The target is a GNAT family acetyltransferase from the Bacillaceae, and the binder is a 72-residue minibinder.

Target sequence: MVHNIIHNRFKLREIEENDWKDIHIYASQPIVCQYQTWGPNSEMETKEFVNQVLLDARKVPRSRFSFAVVDVENKRVVGAGEITIRDFINREGEIGYNVNPNYWGMGLATEVAWLLIKFGFEELNLHRIFATCDPRNIGSKKVLERNEMTKEGRIRESILLKDGWRDSLLYSILEQEWKGLNQ

Starting binder sequence: MRVRVWVYTRRGRRVLLDDFTDEEVEEVVRRGDVDSLEDMDEFYDYVVRLARERGARGFRASDVKAIFIVVD

The predicted pose of the binder on its target:
Amino acid sequence: MVHNIIHNRFKLREIEENDWKDIHIYASQPIVCQYQTWGPNSEMETKEFVNQVLLDARKVPRSRFSFAVVDVENKRVVGAGEITIRDFINREGEIGYNVNPNYWGMGLATEVAWLLIKFGFEELNLHRIFATCDPRNIGSKKVLERNEMTKEGRIRESILLKDGWRDSLLYSILEQEWKGLNQ
Amino acid sequence: MRVRVWVYTRRGRRVLLDDFTDEEVEEVVRRGDVDSLEDMDEFYDYVVRLARERGARGFRASDVKAIFIVVD
């Protein structure tokens, strides 16, 4: 189990029950969930999200690894990063992340994605890590591309959101590609 | 309780620190729970010192990009 990840004046640690308050600050904002299946969250919905993360972390074998992104200087949770093992046999995982809008434009999401990818390959022994994003989500596309992930294609109408069916872009990175990047 | 510490440098070097004494395990966990930028800077210095003691040389605290503290 990872205790802490320390990176560039931020700390990633496992999400804790009382993190729901700081998470709710951004999870209740429409701009944060614009391209998500969830939100904007009520307080109850944010608490339920945190409770489910805690329950899933106790499962054996554990598949869901969710980290709070902590601004060490002001002692606030300003985002979350998650990697989930989707296939234990084929060693495949999926990453996702969210950042408080007050912290956008600082490269934080790119750093969080990098840390999740490293954790997935180095500690979870994954072979393949993927992510999806809405084609209109330019910020998320840039994060995935900056992490040297390969665009595999466009999955048609794969997600139903409040305003209709949405396509997803599929990006991935392979274990051997990760090793080549860290020569 | 067993602890591993991965150190990643900005130039892409990665260093595994393990084989800690019980006292070192307690210190790594305690110091790695950083609560301020000062604590973070002190922890970086501490980890670089642990690395040098184990023969992993050639980088300074300012070269460190990330530290993963893994507790088994």

The site centres on the target's first strand, M1 to H7. Around it lie target R9, K11, V72, E73 and K75, and a helix bearing L115, K118, F119, E122 and E123. The binder pairs its third strand with that target strand, while its first strand faces the helix.

Every structure and outcome here reflects a model's prediction, not a laboratory measurement. Each mutant is made from, and compared with, the best design so far, called the template.

Q: What does R4H+I67T+V71R do to binding?

A: It is predicted to impair binding greatly. In the template, binder R4 forms a salt bridge with target E123, while binder I67 and V71 make backbone hydrogen bonds to target I6 and M1. The mutant has no reliable pose. Losing the arginine's charge and making the pairing strand more polar could both contribute.

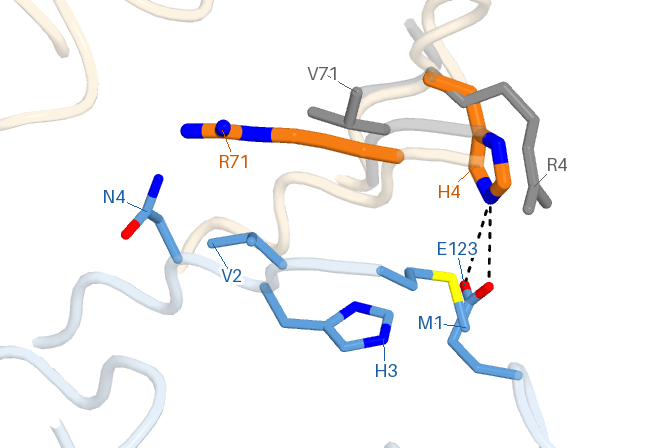
V71R and R4H near target M1, H3 and E123, with old side chains gray, new ones orange and target residues blue. Throughout, dashed lines are the polar contacts of just the one model drawn; the text follows the consensus of the predictions, so the two can differ.

Q: Does K65N+I69L bring about stronger binding?

A: No, predicted binding weakens. Binder K65 rests against target W114, and binder I69 pairs with the backbone of target H3 and N4. The mutant's placement is uncertain. Leucine favors strands less than isoleucine does, which may matter, but the two mutations cannot be separated.

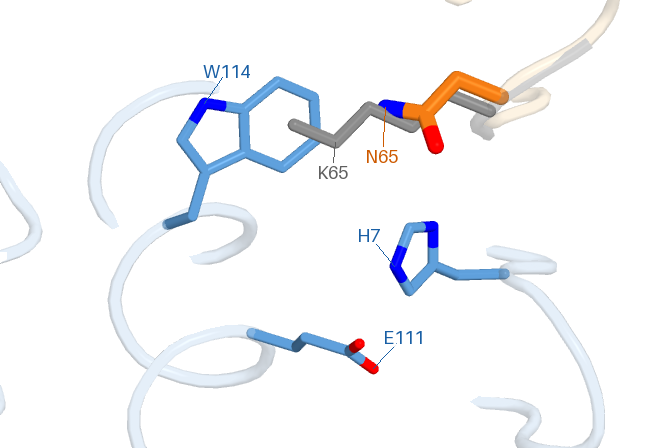
K65N beside target H7, E111 and W114.

Q: What's the verdict on Y8F+I67V+F68I?

A: Favorable: stronger predicted binding. Binder F8 keeps the tyrosine's contact with target W114 and adds target K118. Binder V67 preserves the backbone bond to target I6. Binder I68 touches target I5 but gives up the phenylalanine's contacts with L115 and F119, while binder W6 gains packing against target E123. Smaller side chains may let the surfaces settle together, though no single mutation can take the credit. This mutant becomes the template.

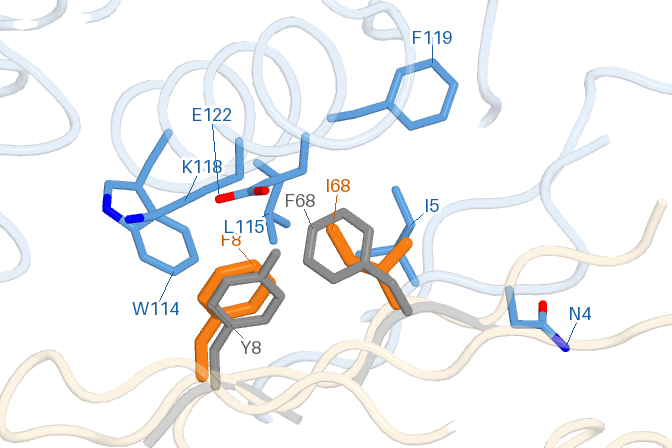
F68I and Y8F among target I5, W114, L115, K118 and F119.

Q: Would you expect R4S+D33Q to destabilise the complex?

A: Yes, it is likely much less stable. Binder R4 and D33 form salt bridges with target E123 and K11, respectively, and both replacements are neutral. No dependable pose emerges, plausibly because charge pairing disappears on both sides of the site.

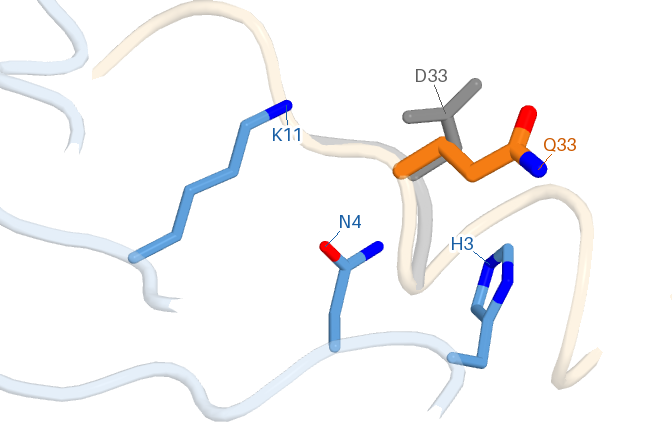
D33Q laid onto the template's pose, near target H3, N4 and K11.

Q: Does Y44F+K65N reduce how well the binder holds on?

A: Yes, the modelled hold is reduced. Binder F44 lies against target I6 just as the tyrosine does. Binder N65 keeps a backbone hydrogen bond to target H7 but loses the lysine's packing on H7 and W114. That lost packing may contribute in this setting.

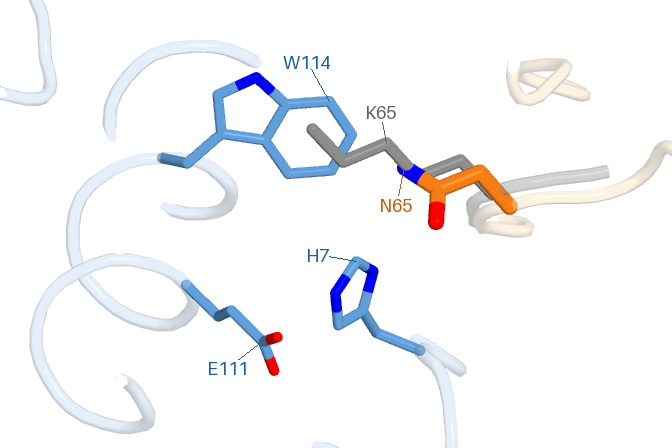
K65N with target H7, E111 and W114.

Q: What is the net effect of V64I+K65N+A66V?

A: A large predicted loss in binding, with no trustworthy pose. In the template, binder V64 has no steady target contact, while binder K65 and A66 both touch target H7 and W114. A branched side chain may crowd the space that the alanine occupies, though its neighbours change too.

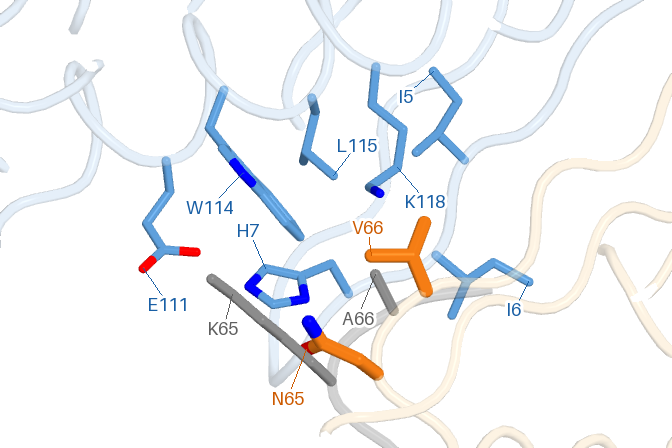
A66V and K65N near target H7, W114 and L115.

Q: How does M40I+K65N affect binding?

A: It enhances predicted binding. Binder I40 keeps the methionine's hydrophobic partners, target I6 and V72, and drops the polar N8 and R9. Binder N65 adds a side-chain hydrogen bond to target H7 alongside the backbone one, and still touches target W114. Binder F8 loses contact with target W114, and binder A66 with target H7.

A compact isoleucine may suit this hydrophobic patch. K65N also appears in the earlier weaker mutants, so its value may depend on its partners. Both mutations enter the template.

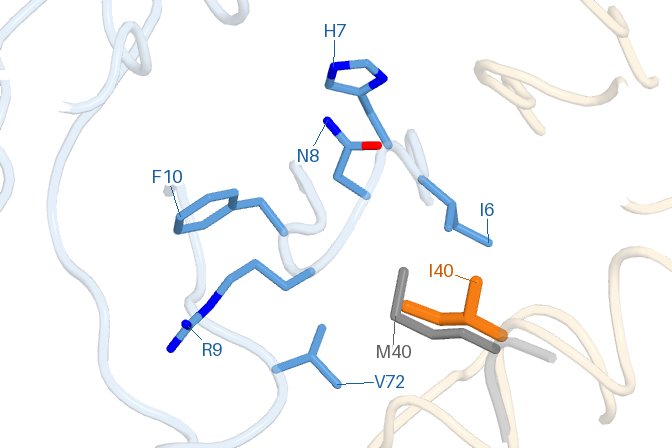
M40I among target I6, N8, R9 and V72.

Q: Does L37E+V70L strengthen binding?

A: No, predicted binding weakens sharply. Binder E37 keeps the leucine's contacts with target R9 and E73, but puts a negative charge close to E73, which probably repels it. At binder position 70, packing shifts from target E123 to V2. The salt bridge from binder D33 to target K11 also goes, as does binder I68's contact with target F119.

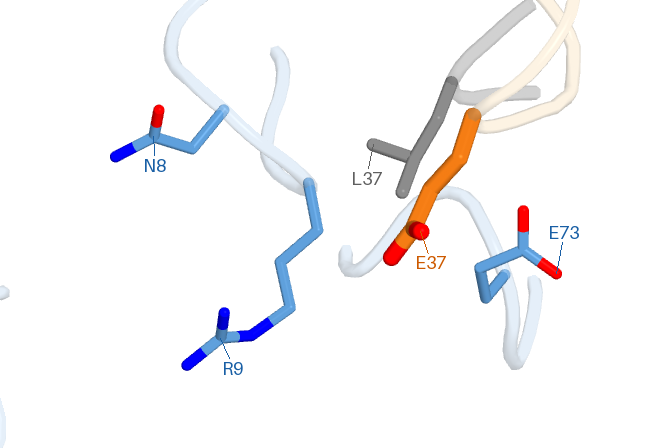
L37E beside target N8, R9 and E73.

Q: What's the verdict on F8N+V71I?

A: Unfavorable: much weaker predicted binding. Binder F8 lies against target K118 and E122, and binder V71 pairs with target M1 and touches H3. The mutant cannot be placed reliably. Asparagine probably cannot cover the carbon chains of those helix residues as a ring does, although the bulkier isoleucine may also matter.

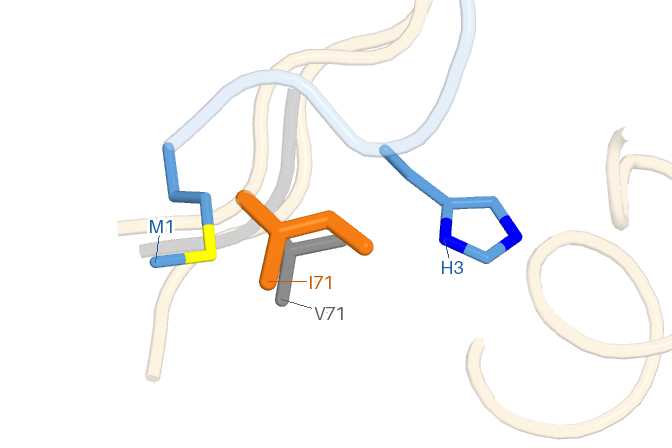
V71I laid onto the template's pose, beside target M1 and H3.

Q: Would you expect L37R+A66I to destabilise the complex?

A: Yes, severe destabilisation is predicted, and the pose is unresolved. Binder L37 sits against target R9 and E73, and binder A66 against target W114. Arginine might pair with the glutamate but could also be repelled by target R9, while isoleucine may be too large for the alanine's place.

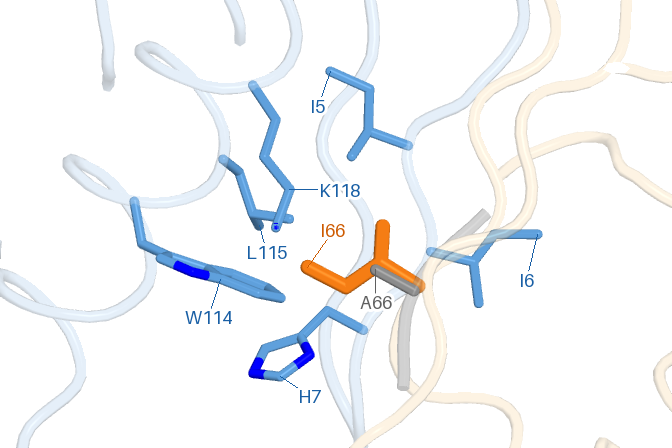
A66I laid onto the template's pose, near target H7, W114 and L115.

Q: Does F8M+Y44H+V67S loosen the binder's hold?

A: Yes, the modelled hold is far weaker, with no settled pose. Binder F8 loses the ring that covers target K118 and E122. Binder Y44 and V67, which both hydrogen-bond to the backbone of target I6, become smaller and more polar. Poorer hydrophobic packing and a less stable strand are plausible causes.

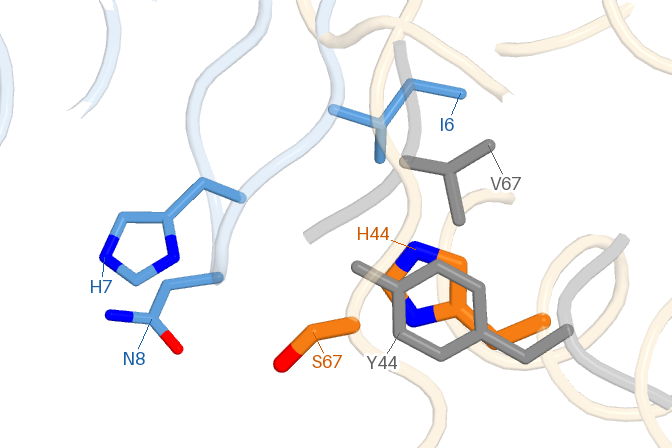
V67S and Y44H laid onto the template's pose, near target I6, H7 and N8.

Q: What is the net effect of L37Y+I68V+V71W?

A: A large loss in predicted binding. Binder I68, which now reaches target I5, K118 and F119, is shortened. Large rings replace binder L37, beside target R9 and E73, and binder V71, beside target M1 and H3. Without a reliable pose, underfilling one spot and crowding the others is only a possible explanation.

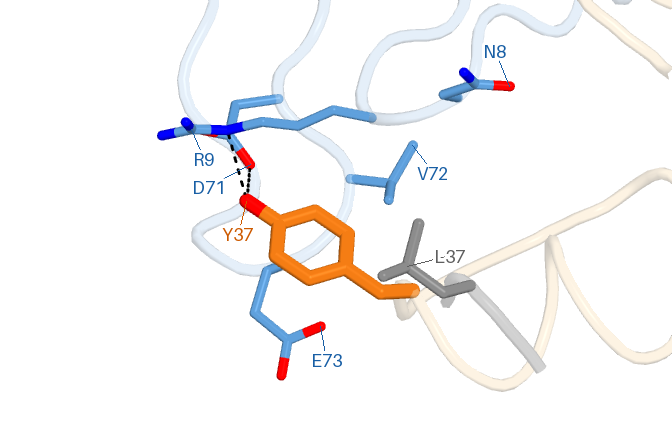
L37Y near target R9, V72 and E73.

Q: What does W6R+D35N do to binding?

A: It is predicted to enhance binding. Binder W6 lies against target E122 and E123 and hydrogen-bonds to E123. The arginine keeps that packing, forms salt bridges with both glutamates and bonds to the backbone of target E122. Binder N35 trades a salt bridge with target K11 for a hydrogen bond and keeps its backbone bond to target K75. Binder R14 loses packing on target E122.

Matching the acidic patch with a positive charge is the likeliest benefit, though neither mutation is tested alone. Both are carried forward.

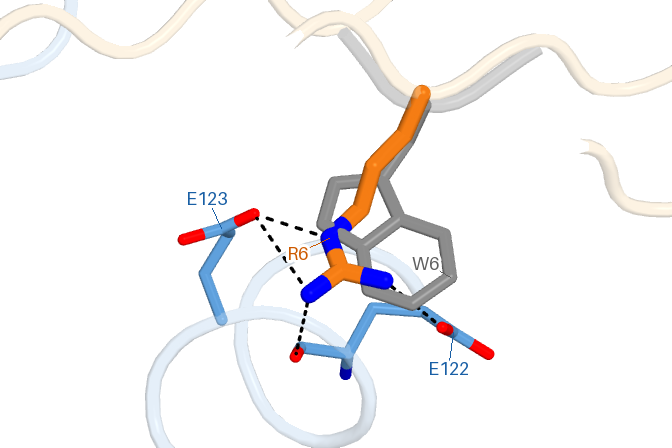
W6R beside target E122 and E123.

Q: Does A66V+V70I bring about stronger binding?

A: No, predicted binding is much weaker. Binder A66 only grazes the target, whereas valine presses against target H7, W114, L115 and K118. Binder I70 keeps target E123 and adds M1 and H3. Yet binder R6 loses its backbone bond and packing with target E122, and binder V29 its bond to target H3. The added bulk may shift the binder, so more contact need not mean a better fit.

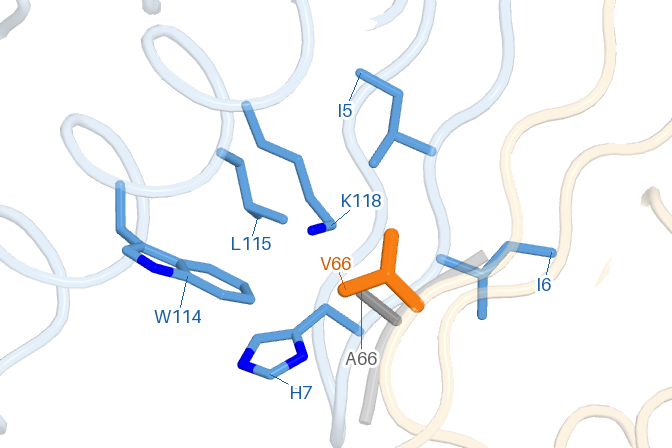
A66V among target H7, W114, L115 and K118.

Q: What's the verdict on R4E+V71A?

A: Unfavorable: far weaker predicted binding, with no convincing pose. Binder R4's salt bridge to target E123 gives way to a like charge, which probably repels. Alanine at binder position 71 could still make the backbone bond to target M1, but favors strands less than valine.

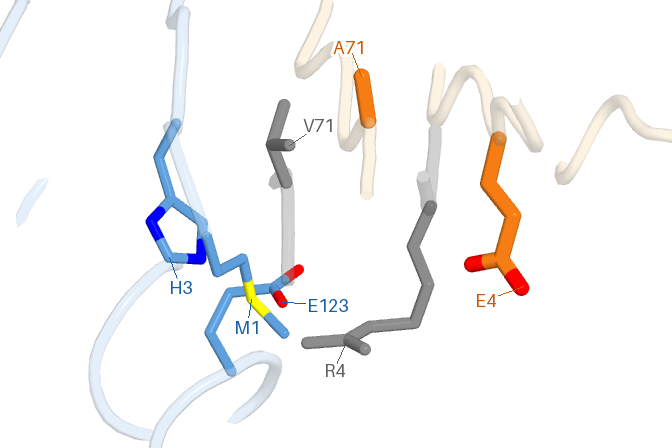
V71A and R4E laid onto the template's pose, near target M1, H3 and E123.

Q: Would you expect M1P+A66V+I69L to destabilise the complex?

A: Yes, it is likely to be strongly destabilised. Binder position 1 has no steady target contact either way, and binder V66 only brushes target I5. Binder L69 loses the backbone pairing with target H3 and N4 and touches target E123 instead. Binder R6 and V29 also lose hydrogen bonds, to target E122 and H3. The pairing strand appears to have slipped.

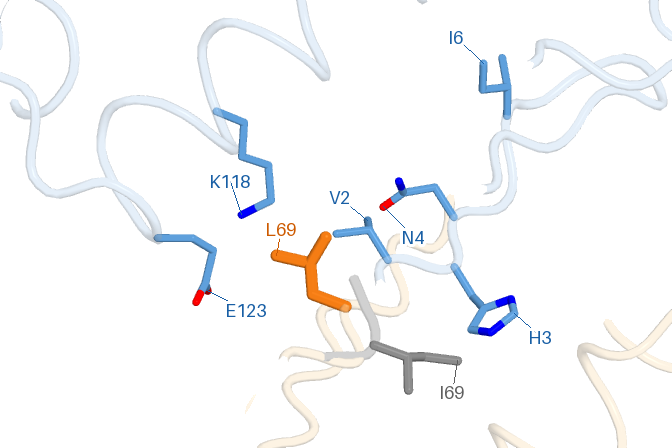
I69L near target H3, N4 and E123.

Q: Does D41R+Y44F reduce the binder's hold?

A: No, the predicted hold is about the same. Binder position 41 makes no steady target contact with either charge. Binder F44 keeps target I6 and adds N8. Binder N65 switches its hydrogen bonding from target H7 to N8, binder R14 gains a bond to target N182, and binder I68 loses target K118. Gains and losses seem to balance, and the template stays unchanged.

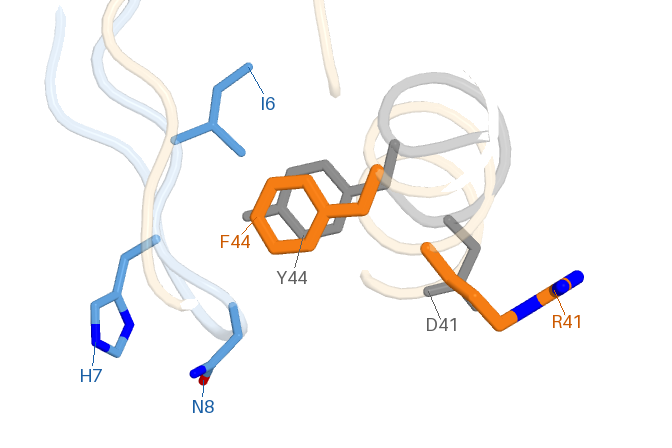
Y44F and D41R with target I6, H7 and N8.

Q: What is the net effect of I68F+I69T?

A: A large predicted loss, with the binder's position uncertain. Binder I68 fits against target I5, K118 and F119, while binder I69 pairs with target H3 and N4. The starting design accommodates phenylalanine at 68, so the polar threonine is a suspect, but the ring may also fit this template less well.

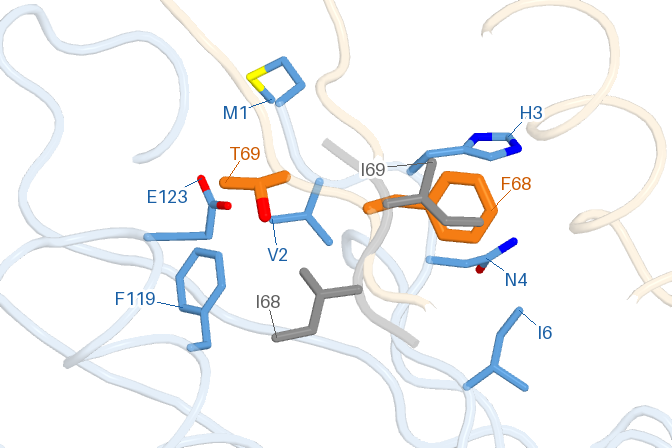
I68F and I69T laid onto the template's pose, near target H3, N4 and F119.

The best design overall is the template reached with W6R+D35N, carrying W6R+Y8F+D35N+M40I+K65N+I67V+F68I relative to the start. It is predicted to bind far better than the starting design, and its interface is modelled with confidence.

Final binder sequence: MRVRVRVFTRRGRRVLLDDFTDEEVEEVVRRGDVNSLEDIDEFYDYVVRLARERGARGFRASDVNAVIIVVD

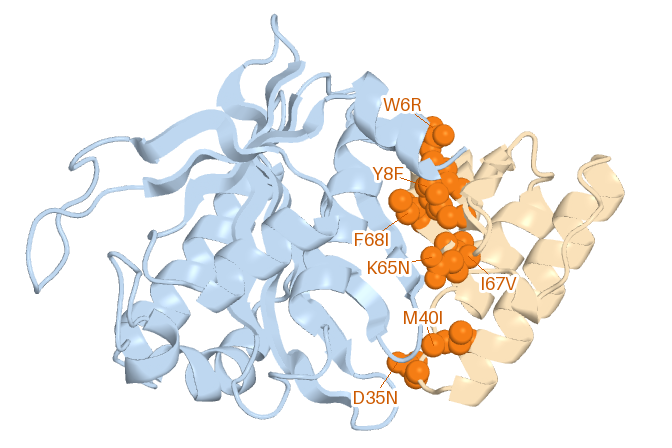
The final complex, with the target pale blue, the binder pale orange and side chains that differ from the start as orange spheres.

The predictions favor a binder that pairs backbone to backbone with the target's first strand, using branched hydrophobic residues at binder V67, I69 and V71. Between them, binder I68 and V70 meet the target helix, and binder position 66 is best kept small. Binder I40, F43 and an aromatic residue at 44 cover target I6, while binder F8 covers target K118 and E122.

They also favor arginines at binder positions 4, 6 and 14 facing target E122 and E123, and oxygen-bearing side chains at binder D33 and N35 facing target K11. Binder N65 can hydrogen-bond to target H7, and an uncharged leucine at binder position 37 sits between target R9 and E73.

The changes to avoid are removing the charge at binder position 4, placing acids beside target glutamates, enlarging binder positions 66 or 70, and putting polar residues at 67, 69 or 71. Every mutant combines mutations, so these preferences are inferences from combinations.